Minibinder candidates against an SRPBCC domain protein from Bacteroidota

The target is an SRPBCC domain-containing protein from Bacteroidota; the sequence used here may be one domain of a longer protein. SRPBCC proteins share a fold built around a deep pocket that often holds hydrophobic ligands. The binder is a 72-residue helical minibinder.

Target sequence: MKSYSQSVKIYGSNEAIFKALTLRIDKWWGEVNHPITGPETVFRVSFGEAYWGFKVIDFTPNIRITWECIESNQVHAGLKGIKEEWLGTKLHWNILEEDDSVSRVDFLHEGLVPAFNCYDVCSSAWDFFITDSLKSYVEEGIGKPEK
Starting binder sequence: ETQEEAFRRYLRELEQLKAMVEHGDVADYIAYWLGSVARELKTADLSPEQMRRLNELTEEVKRLFGEVAARQ

Computed backbone of the complex, before any changes:
């Protein structure tokens, strides 16, 4: 089974995108307890009672960043057996600058596979947050984070 | 993906969406997901009976979404 991946073209610089993925996660995805400030940062993203904790394990400014899931408390109504499915998975963000004002973001959620009970909701959520929310935030300053 | 596998996948997704909406979840990504299923069904390779069942469920979830969103 293949891990979830996504690629999106964003009219913005690699610096603006990297800032979104570190300092502004709450503007396009979810509530964070503090921004990513460098390698080895441990942070938590929350959605009401649901949350995930991450550790930054690759931090290459404006080029790539990887979050490793070290805590997982996933909650979705009507789904069972999903609480810890993200634990140990890795979220790889790669930024390819195609010119001064155009970049492509390649995302790989290593370990998020169709066999997971959460795959349908998680893949659909990533489709939205990456191709709509993150893109809109970087391009227009208007993200659509989950409240 | 076979026709039967696609039918079961759409059914599973719509049932998950329904459960979430029934619990009050009308977040933007839920609307996005529901819209994506509806669009995919327009060109899906499914039997007439499979298509009828999925379209009926889709319209039910859309109606429920609207009702729940109006209460928010």
């Amino acid at each position: 089974m293949k891990s979830y991946s996504q690629s999106v073209k964003i009219y913005g610089s690699n610096e603006a995108i990297f800032k979104a993925l570190t300092l502004r996660i709450d503007k396009w995805w979810g509530e964070v307890n503090h921004p990513i400030t460098g390698p080895e940062t441990v942070f938590r993203v929350s959605f009401g009672e649901a949350y995930w904790g991450f550790k930054v394990i690759d931090f290459t400014p404006n080029i790539r960043i990887t979050w490793e899931c070290i805590e997982s408390n996933q909650v979705h109504a009507g789904l069972k057996g999903i609480k810890e499915e993200w634990l140990g998975t890795k979220l790889h963000w790669n930024i390819l600058e195609e010119d001064d004002s155009v970049s492509r973001v390649d995302f790989l959620h290593e370990g998020l596979v169709p066999a997971f009970n959460c795959y349908d909701v998680c893949s659909s959520a990533w489709d939205f947050f990456i191709t709509d929310s993150l893109k809109s935030y970087v391009e227009e300053g208007i993200g659509k984070p989950e409240k | 993906e076979t026709q039967e596998e696609a039918f079961r996948r759409y059914l599973r997704e719509l049932e998950q969406l329904k459960a979430m909406v029934e619990h009050g979840d009308v977040a933007d990504y839920i609307a996005y997901w529901l819209g994506s299923v509806a669009r995919e069904l327009k060109t899906a390779d499914l039997s007439p009976e499979q298509m009828r069942r999925l379209n009926e469920l889709t319209e039910e979830v859309k109606r429920l979404f609207g009702e729940v969103a109006a209460r928010q």

The site on the target combines a helical stretch, D120 to T131, with loop residues H76 to L79, N117 and K144 to E146. It offers aromatic surface at F128 and F129, small or greasy patches at V121, A125 and L79, and acids at D120, D127 and E146. The starting binder covers it with two helices and the loop between them. On helix 1, R12 forms a salt bridge with target D120, while Q16, M20 and H23 lie along target L79, H76, V121 and A77. On helix 2, Y29, Y32 and W33 cover the target helix.

Structures and outcomes here are both computed: the rankings come from scoring predicted complexes, and nothing has been measured. Each candidate is compared with the reference, the best-ranked design so far, and its edits are carried forward only if it becomes the new reference.

The first candidate carries E13->K/Y32->L, and it is predicted to bind far worse than the starting design, which remains the reference. Binder E13 sits on helix 1 against target D120, an acid facing an acid; K13 keeps the contact and removes the like charge. On helix 2, Y32 touches target D127 and F128, and L32 keeps only F128. Losing the aromatic, polar side chain at 32 may be the cost, though the pair does not separate the two edits.

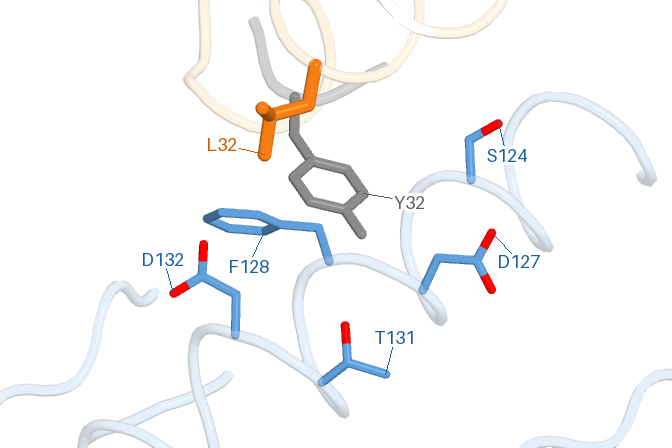
Close-up of Y32->L, with the old binder side chain in gray, the new one in orange, and target residues including D127 and F128 in blue. Each close-up shows one of several predicted models, with close polar atoms joined by dashes; the text follows the consensus of the predictions, so the two can differ.

D25->E changes the loop between the helices, and predicted affinity is higher, so this candidate becomes the reference. The original D25 lies near target E146, a like charge, with no favorable contact listed. E25 hydrogen-bonds to target H76 and to the backbone of target A77. The charge is unchanged, so the likely gain is reach: glutamate is one carbon longer than aspartate.

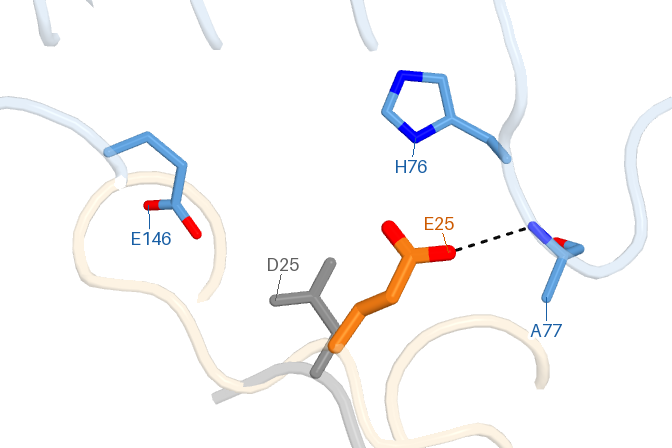
Close-up of D25->E, with target H76, A77 and E146.

With H23->F/A27->K, the candidate ranks worse, and E25 stays in an otherwise unchanged reference. Binder H23, near the end of helix 1, rests on target A77; F23 touches A77 and G78. In the loop, A27 makes only slight contact with target E146, whereas K27 forms a salt bridge with it. Y29 and Y32 also gain hydrogen bonds, to target H76 and T131. These contacts look richer, so they do not explain the predicted loss.

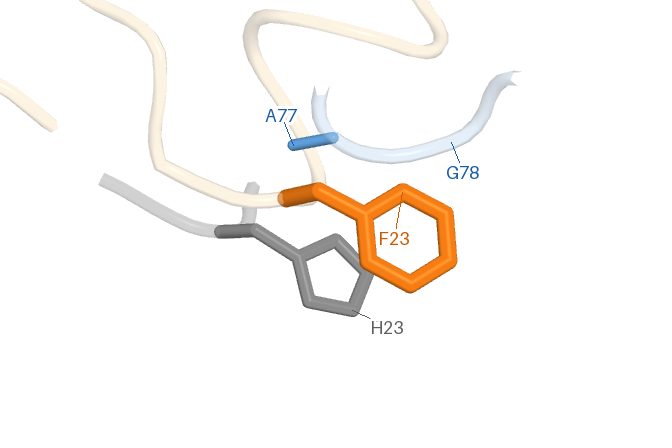
Close-up of H23->F, with target A77 and G78.

D28->K/Y29->I, two neighbors at the start of helix 2, is expected to reduce affinity by a large margin, and the reference stands. D28 touches target F128, while Y29 reaches target A125, F128, F129 and E146. The model does not place either new side chain with confidence. Isoleucine lacks the aromatic ring that tyrosine sets among these phenylalanines, a plausible cause, but D28->K could contribute as well.

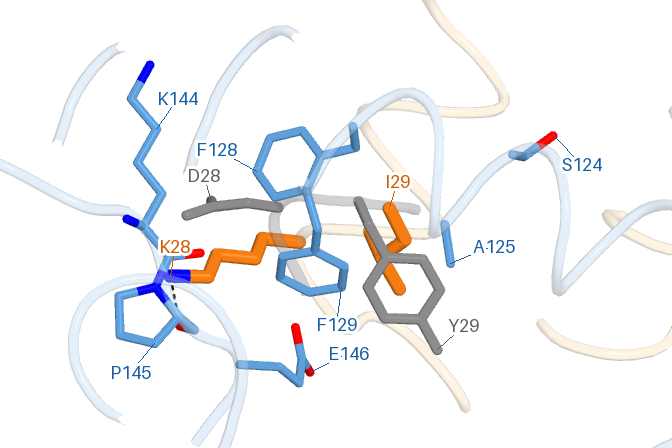
Close-up of Y29->I and D28->K, with target residues including A125, F128, F129, K144 and E146.

Y29->A tests that tyrosine position alone, and the candidate ranks far worse; Y29 stays. The small A29 still meets target F128 and F129 but no longer touches A125 or E146. Here the result belongs to a single edit: the site appears to need the bulk and aromatic ring of the tyrosine.

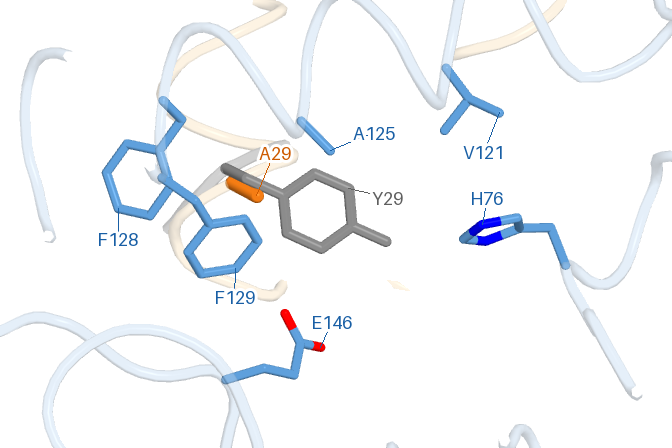
Close-up of Y29->A, with target residues including A125, F128, F129 and E146.

E13->L/E25->R is predicted to bind worse than the reference, which is kept. L13 removes the like charge and still sits against target D120. In the loop, R25 gives up the hydrogen bonds to target H76 and the A77 backbone for a salt bridge with target E146. That exchange may be a poor one, but L13, a greasy residue beside an acid, could also be at fault.

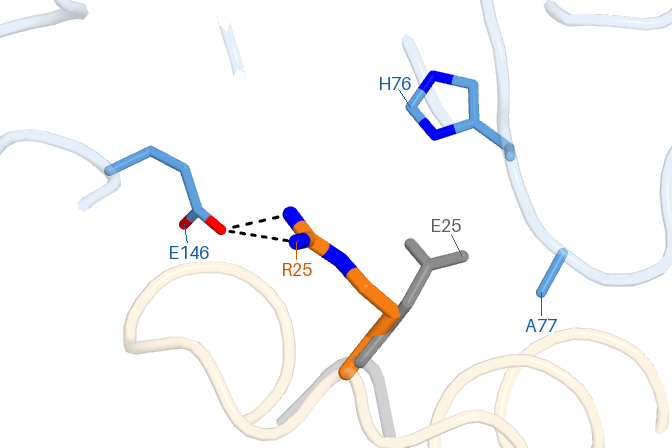
Close-up of E25->R, with target H76, A77 and E146.

For W33->F, on helix 2, predicted affinity is much lower, so the tryptophan remains. W33 lies against target D120, V121 and S124 and hydrogen-bonds to S124. Phenylalanine is smaller and cannot make a side-chain hydrogen bond, which may matter here. The model gives F33 no reliable placement, so its contacts cannot be compared.

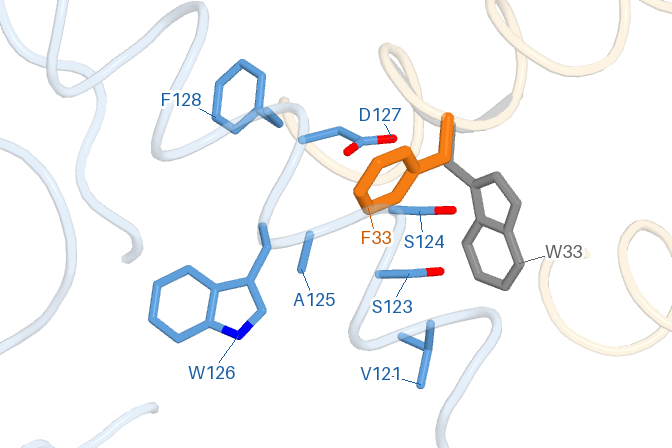
Close-up of W33->F, laid onto the earlier design's pose, with target residues including V121, S124 and F128.

A27->K/W33->H is expected to reduce affinity strongly, leaving the reference in place. K27 again pairs with target E146. H33 keeps target D120 and the hydrogen bond to S124 but loses V121, while M20, H23 and E25 pick up contacts with target L79, G78 and H76. Histidine is smaller and more polar than tryptophan, so weaker cover of V121 is a possible reason, with K27 not ruled out.

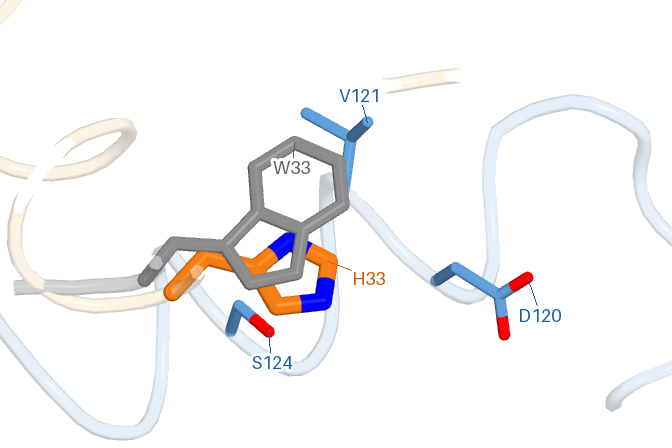
Close-up of W33->H, with target D120, V121 and S124.

E13->W/M20->Q, both on helix 1, ranks far worse, and neither edit is kept. E13 borders target D120; M20 touches target H76 and V121. Neither replacement settles into a dependable position in the model. Swapping greasy methionine for polar glutamine beside V121 is unfavorable on general grounds, and a bulky W13 may also disturb the helix's fit; the pair cannot tell them apart.

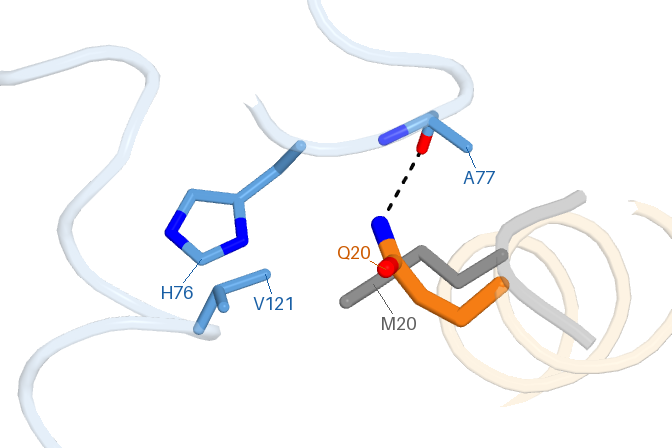
Close-up of M20->Q, with target H76, A77 and V121.

A27->G trims the loop residue to its minimum, and the candidate ranks about level with the reference, which stays. Alanine and glycine both make only marginal contact with target E146, and E25 gains some contact with target H76. Since so little side chain is removed, a small effect is unsurprising.

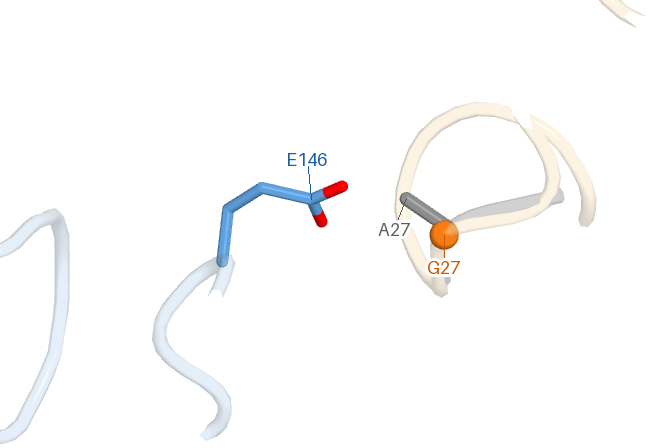
Close-up of A27->G, with target E146.

With E25->L, a single loop edit, the candidate is predicted to bind worse, so E25 remains. L25 is close in size to glutamate but cannot hydrogen-bond through its side chain, and it only grazes target H76 and A77. Y29 gains a hydrogen bond and contact with H76, and H23 reaches G78, yet the ranking still falls. The lost polar contacts are the likely reason.

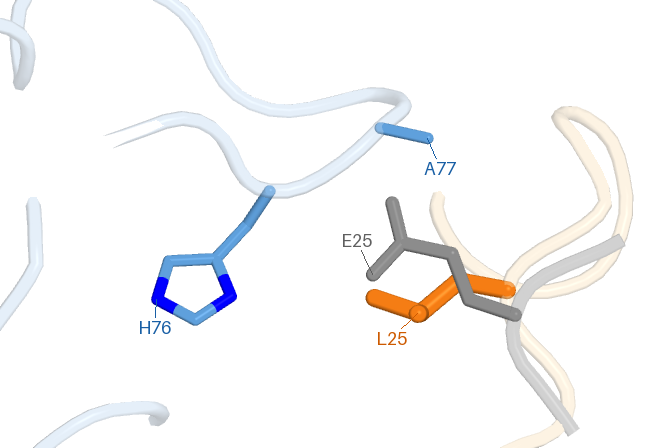
Close-up of E25->L, with target H76 and A77.

R12->W, on helix 1, is expected to reduce affinity greatly, and R12 is retained. The arginine's salt bridge with target D120 is its one listed contact. Tryptophan carries no charge to answer that acid, and the model cannot position W12 with confidence. Losing the charge pairing is a reasonable explanation, as is the added bulk.

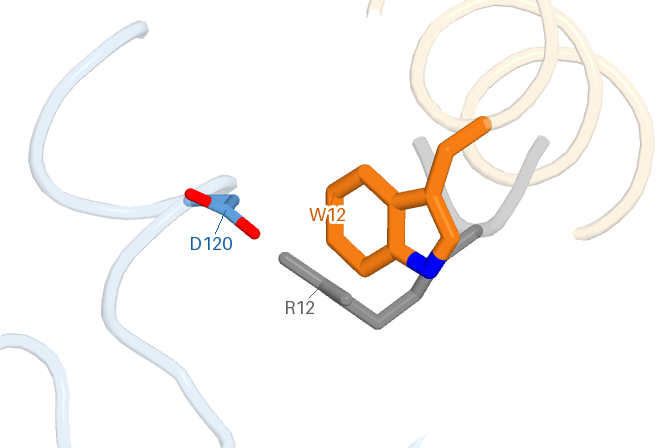
Close-up of R12->W, with target D120.

R39->E sits farther along helix 2, and this candidate ranks worse; the arginine stays. Neither R39 nor E39 has a steady contact with the target. The edit reverses a charge, but the interface contacts offer no explanation for the result.

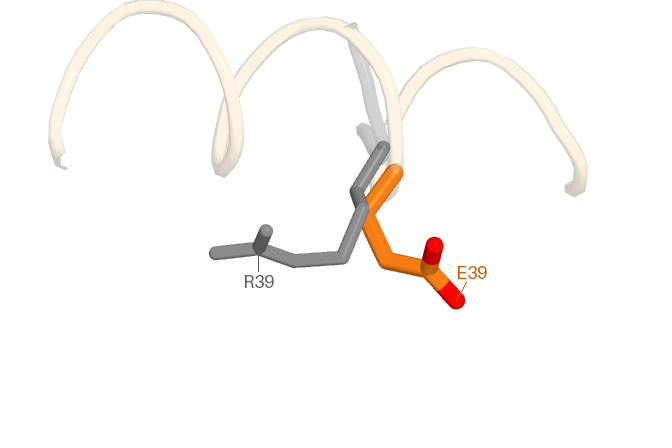
Close-up of R39->E, where no target residue is close enough to be drawn.

Q16->F is predicted to bind far worse, and the reference keeps its glutamine. Q16, in the middle of helix 1, lies against target L79. A greasy phenylalanine might seem suited to a leucine, but the model finds no trustworthy position for it. The ring may simply be too large for the space there.

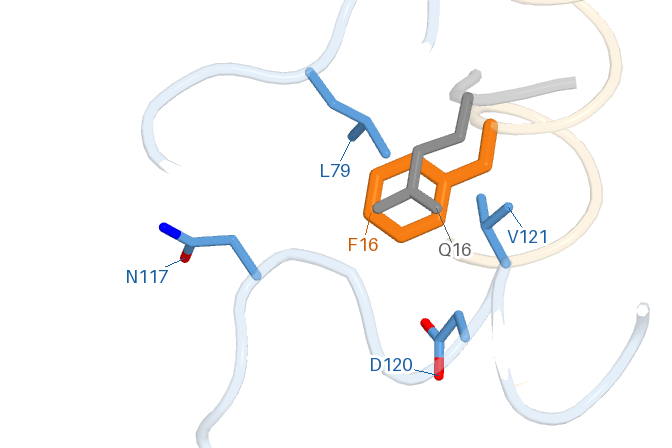
Close-up of Q16->F, with target L79, N117, D120 and V121.

E25->W returns to the loop, and predicted affinity is far lower, so E25 is kept. The reference glutamate hydrogen-bonds to target H76 and the A77 backbone. Tryptophan is much larger and has no acid group to replace those bonds, and its placement is uncertain. Both size and lost polarity could contribute.

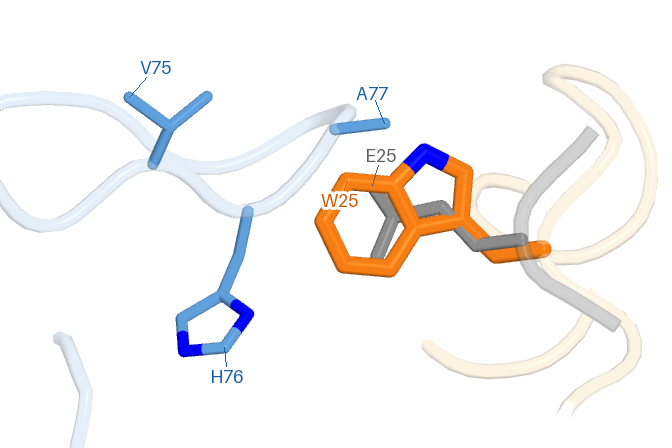
Close-up of E25->W, with target V75, H76 and A77.

R12->S/Y32->I ranks far worse, and both original residues stay. S12 is too short and uncharged to replace the salt bridge with target D120. I32 has neither the ring nor the hydroxyl that Y32 brings to target D127 and F128. Neither new residue is confidently placed, and either loss could account for the drop.

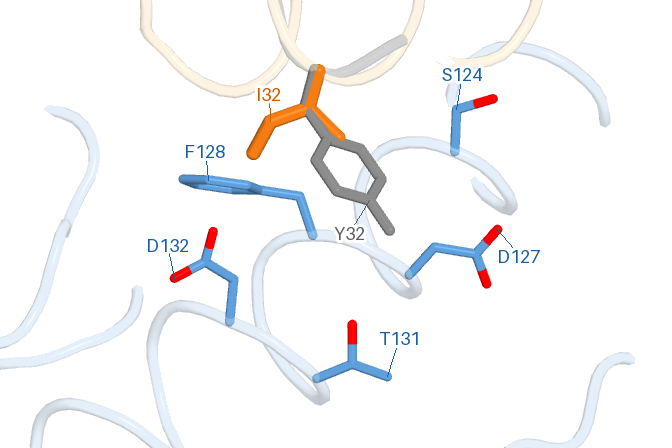
Close-up of Y32->I, laid onto the earlier design's pose, with target residues including D127 and F128.

E13->Q/D28->R is expected to enhance affinity, and the candidate becomes the new reference with both edits. Q13 keeps its contact with target D120 without the like charge. R28 still touches target F128 and extends to K144, while M20 gains contact with L79. Removing the acid-acid clash at 13 is a sensible reason; R28 meeting K144 is not a charge match, though its longer side chain adds contact. The shares of the two edits are unknown.

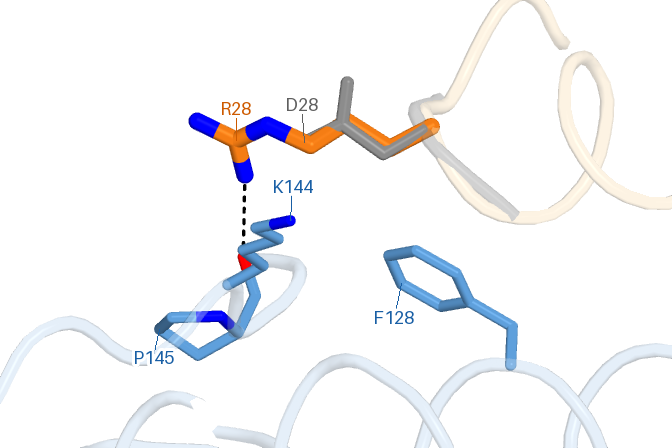
Close-up of D28->R, with target F128, K144 and P145.

Y29->A/W33->F, made on this new reference, is predicted to bind far worse, and neither edit is adopted. A29 keeps only target A125 of the tyrosine's contacts, which also included H76, F128, F129 and E146. F33 holds D120, V121 and S124 but loses the hydrogen bond to S124. M20 loses L79, and a backbone hydrogen bond from R28 to E146 does not make up the difference. The stripped tyrosine position is a likely contributor, given how Y29->A fares alone.

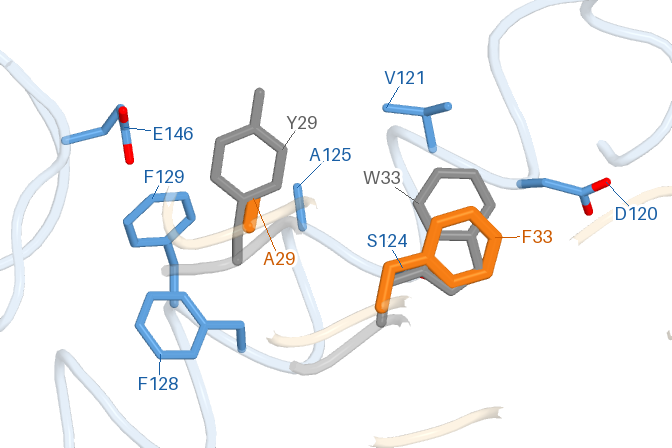
Close-up of Y29->A and W33->F, with target residues including V121, S124, F128, F129 and E146.

A27->G/W33->F ranks about the same as the reference, which is left unchanged. G27 makes less contact with target E146 than A27 does. F33 keeps target D120, V121 and S124 without the hydrogen bond, and M20 again loses L79. Phenylalanine may fill enough of the tryptophan's place in this background. That contrasts with W33->F alone on the earlier reference, and the contacts do not settle why.

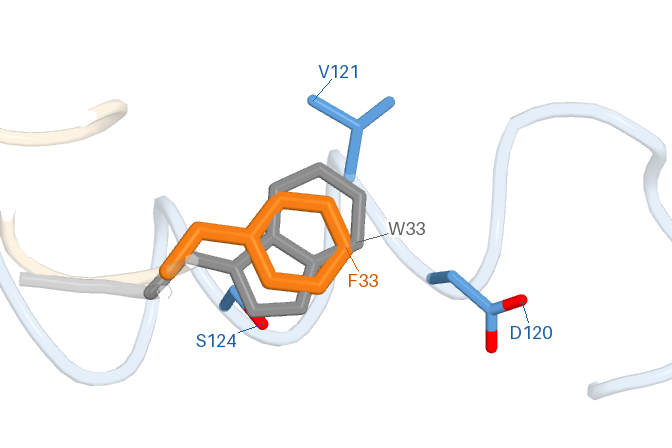
Close-up of W33->F, with target D120, V121 and S124.

The best-ranked design is therefore the reference carrying E13->Q, D25->E and D28->R, predicted to bind far better than the starting binder, with a confidently modelled interface.

Final binder sequence: ETQEEAFRRYLRQLEQLKAMVEHGEVARYIAYWLGSVARELKTADLSPEQMRRLNELTEEVKRLFGEVAARQ

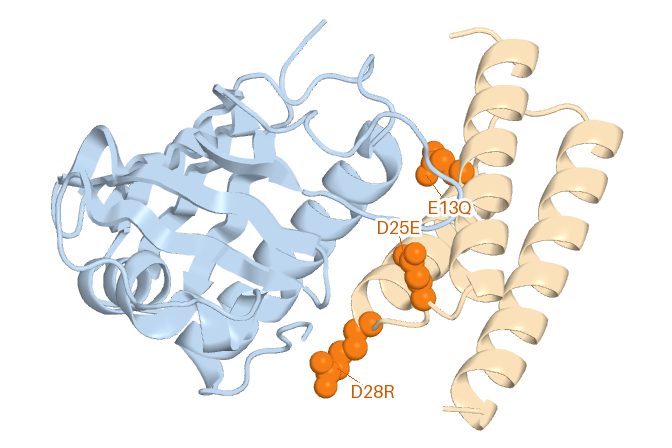
The whole final complex, target in pale blue and binder in pale orange, with the side chains that differ from the start as orange spheres.

What the predictions favor for this target is an aromatic face on helix 2, framed by well-placed polar residues. Y29 is the clearest case: alanine alone is far worse, and every candidate that replaces this tyrosine falls far behind. Y32 also looks best left as tyrosine beside D127 and F128, although leucine and isoleucine were tried only alongside other edits. At 33, a large aromatic is favored; tryptophan is the safer choice, since phenylalanine does badly in one background and holds level in another, and histidine fares badly in a pair.

On helix 1, the predictions favor a positive charge at 12 to answer D120, and a neutral polar residue at 13 rather than another acid, though Q13 was never tested apart from R28. Position 16 favors glutamine over a bulky phenylalanine. Greasy M20 suits H76, L79 and V121, with the evidence against glutamine coming only from a pair. In the loop, glutamate at 25 is the best of the residues tried: aspartate is shorter, leucine cannot form the hydrogen bonds, tryptophan is far worse, and arginine loses in a pair. Position 27 tolerates glycine, and a lysine there brings no demonstrated benefit despite its salt bridge with E146.

The things to avoid are shrinking the helix 2 aromatics, forcing large rings into 12, 16 or 25, and placing an acid against D120. Extra contacts alone are a weak guide, as H23->F/A27->K shows, and R39->E is a reminder that a residue away from the interface can still shift the prediction.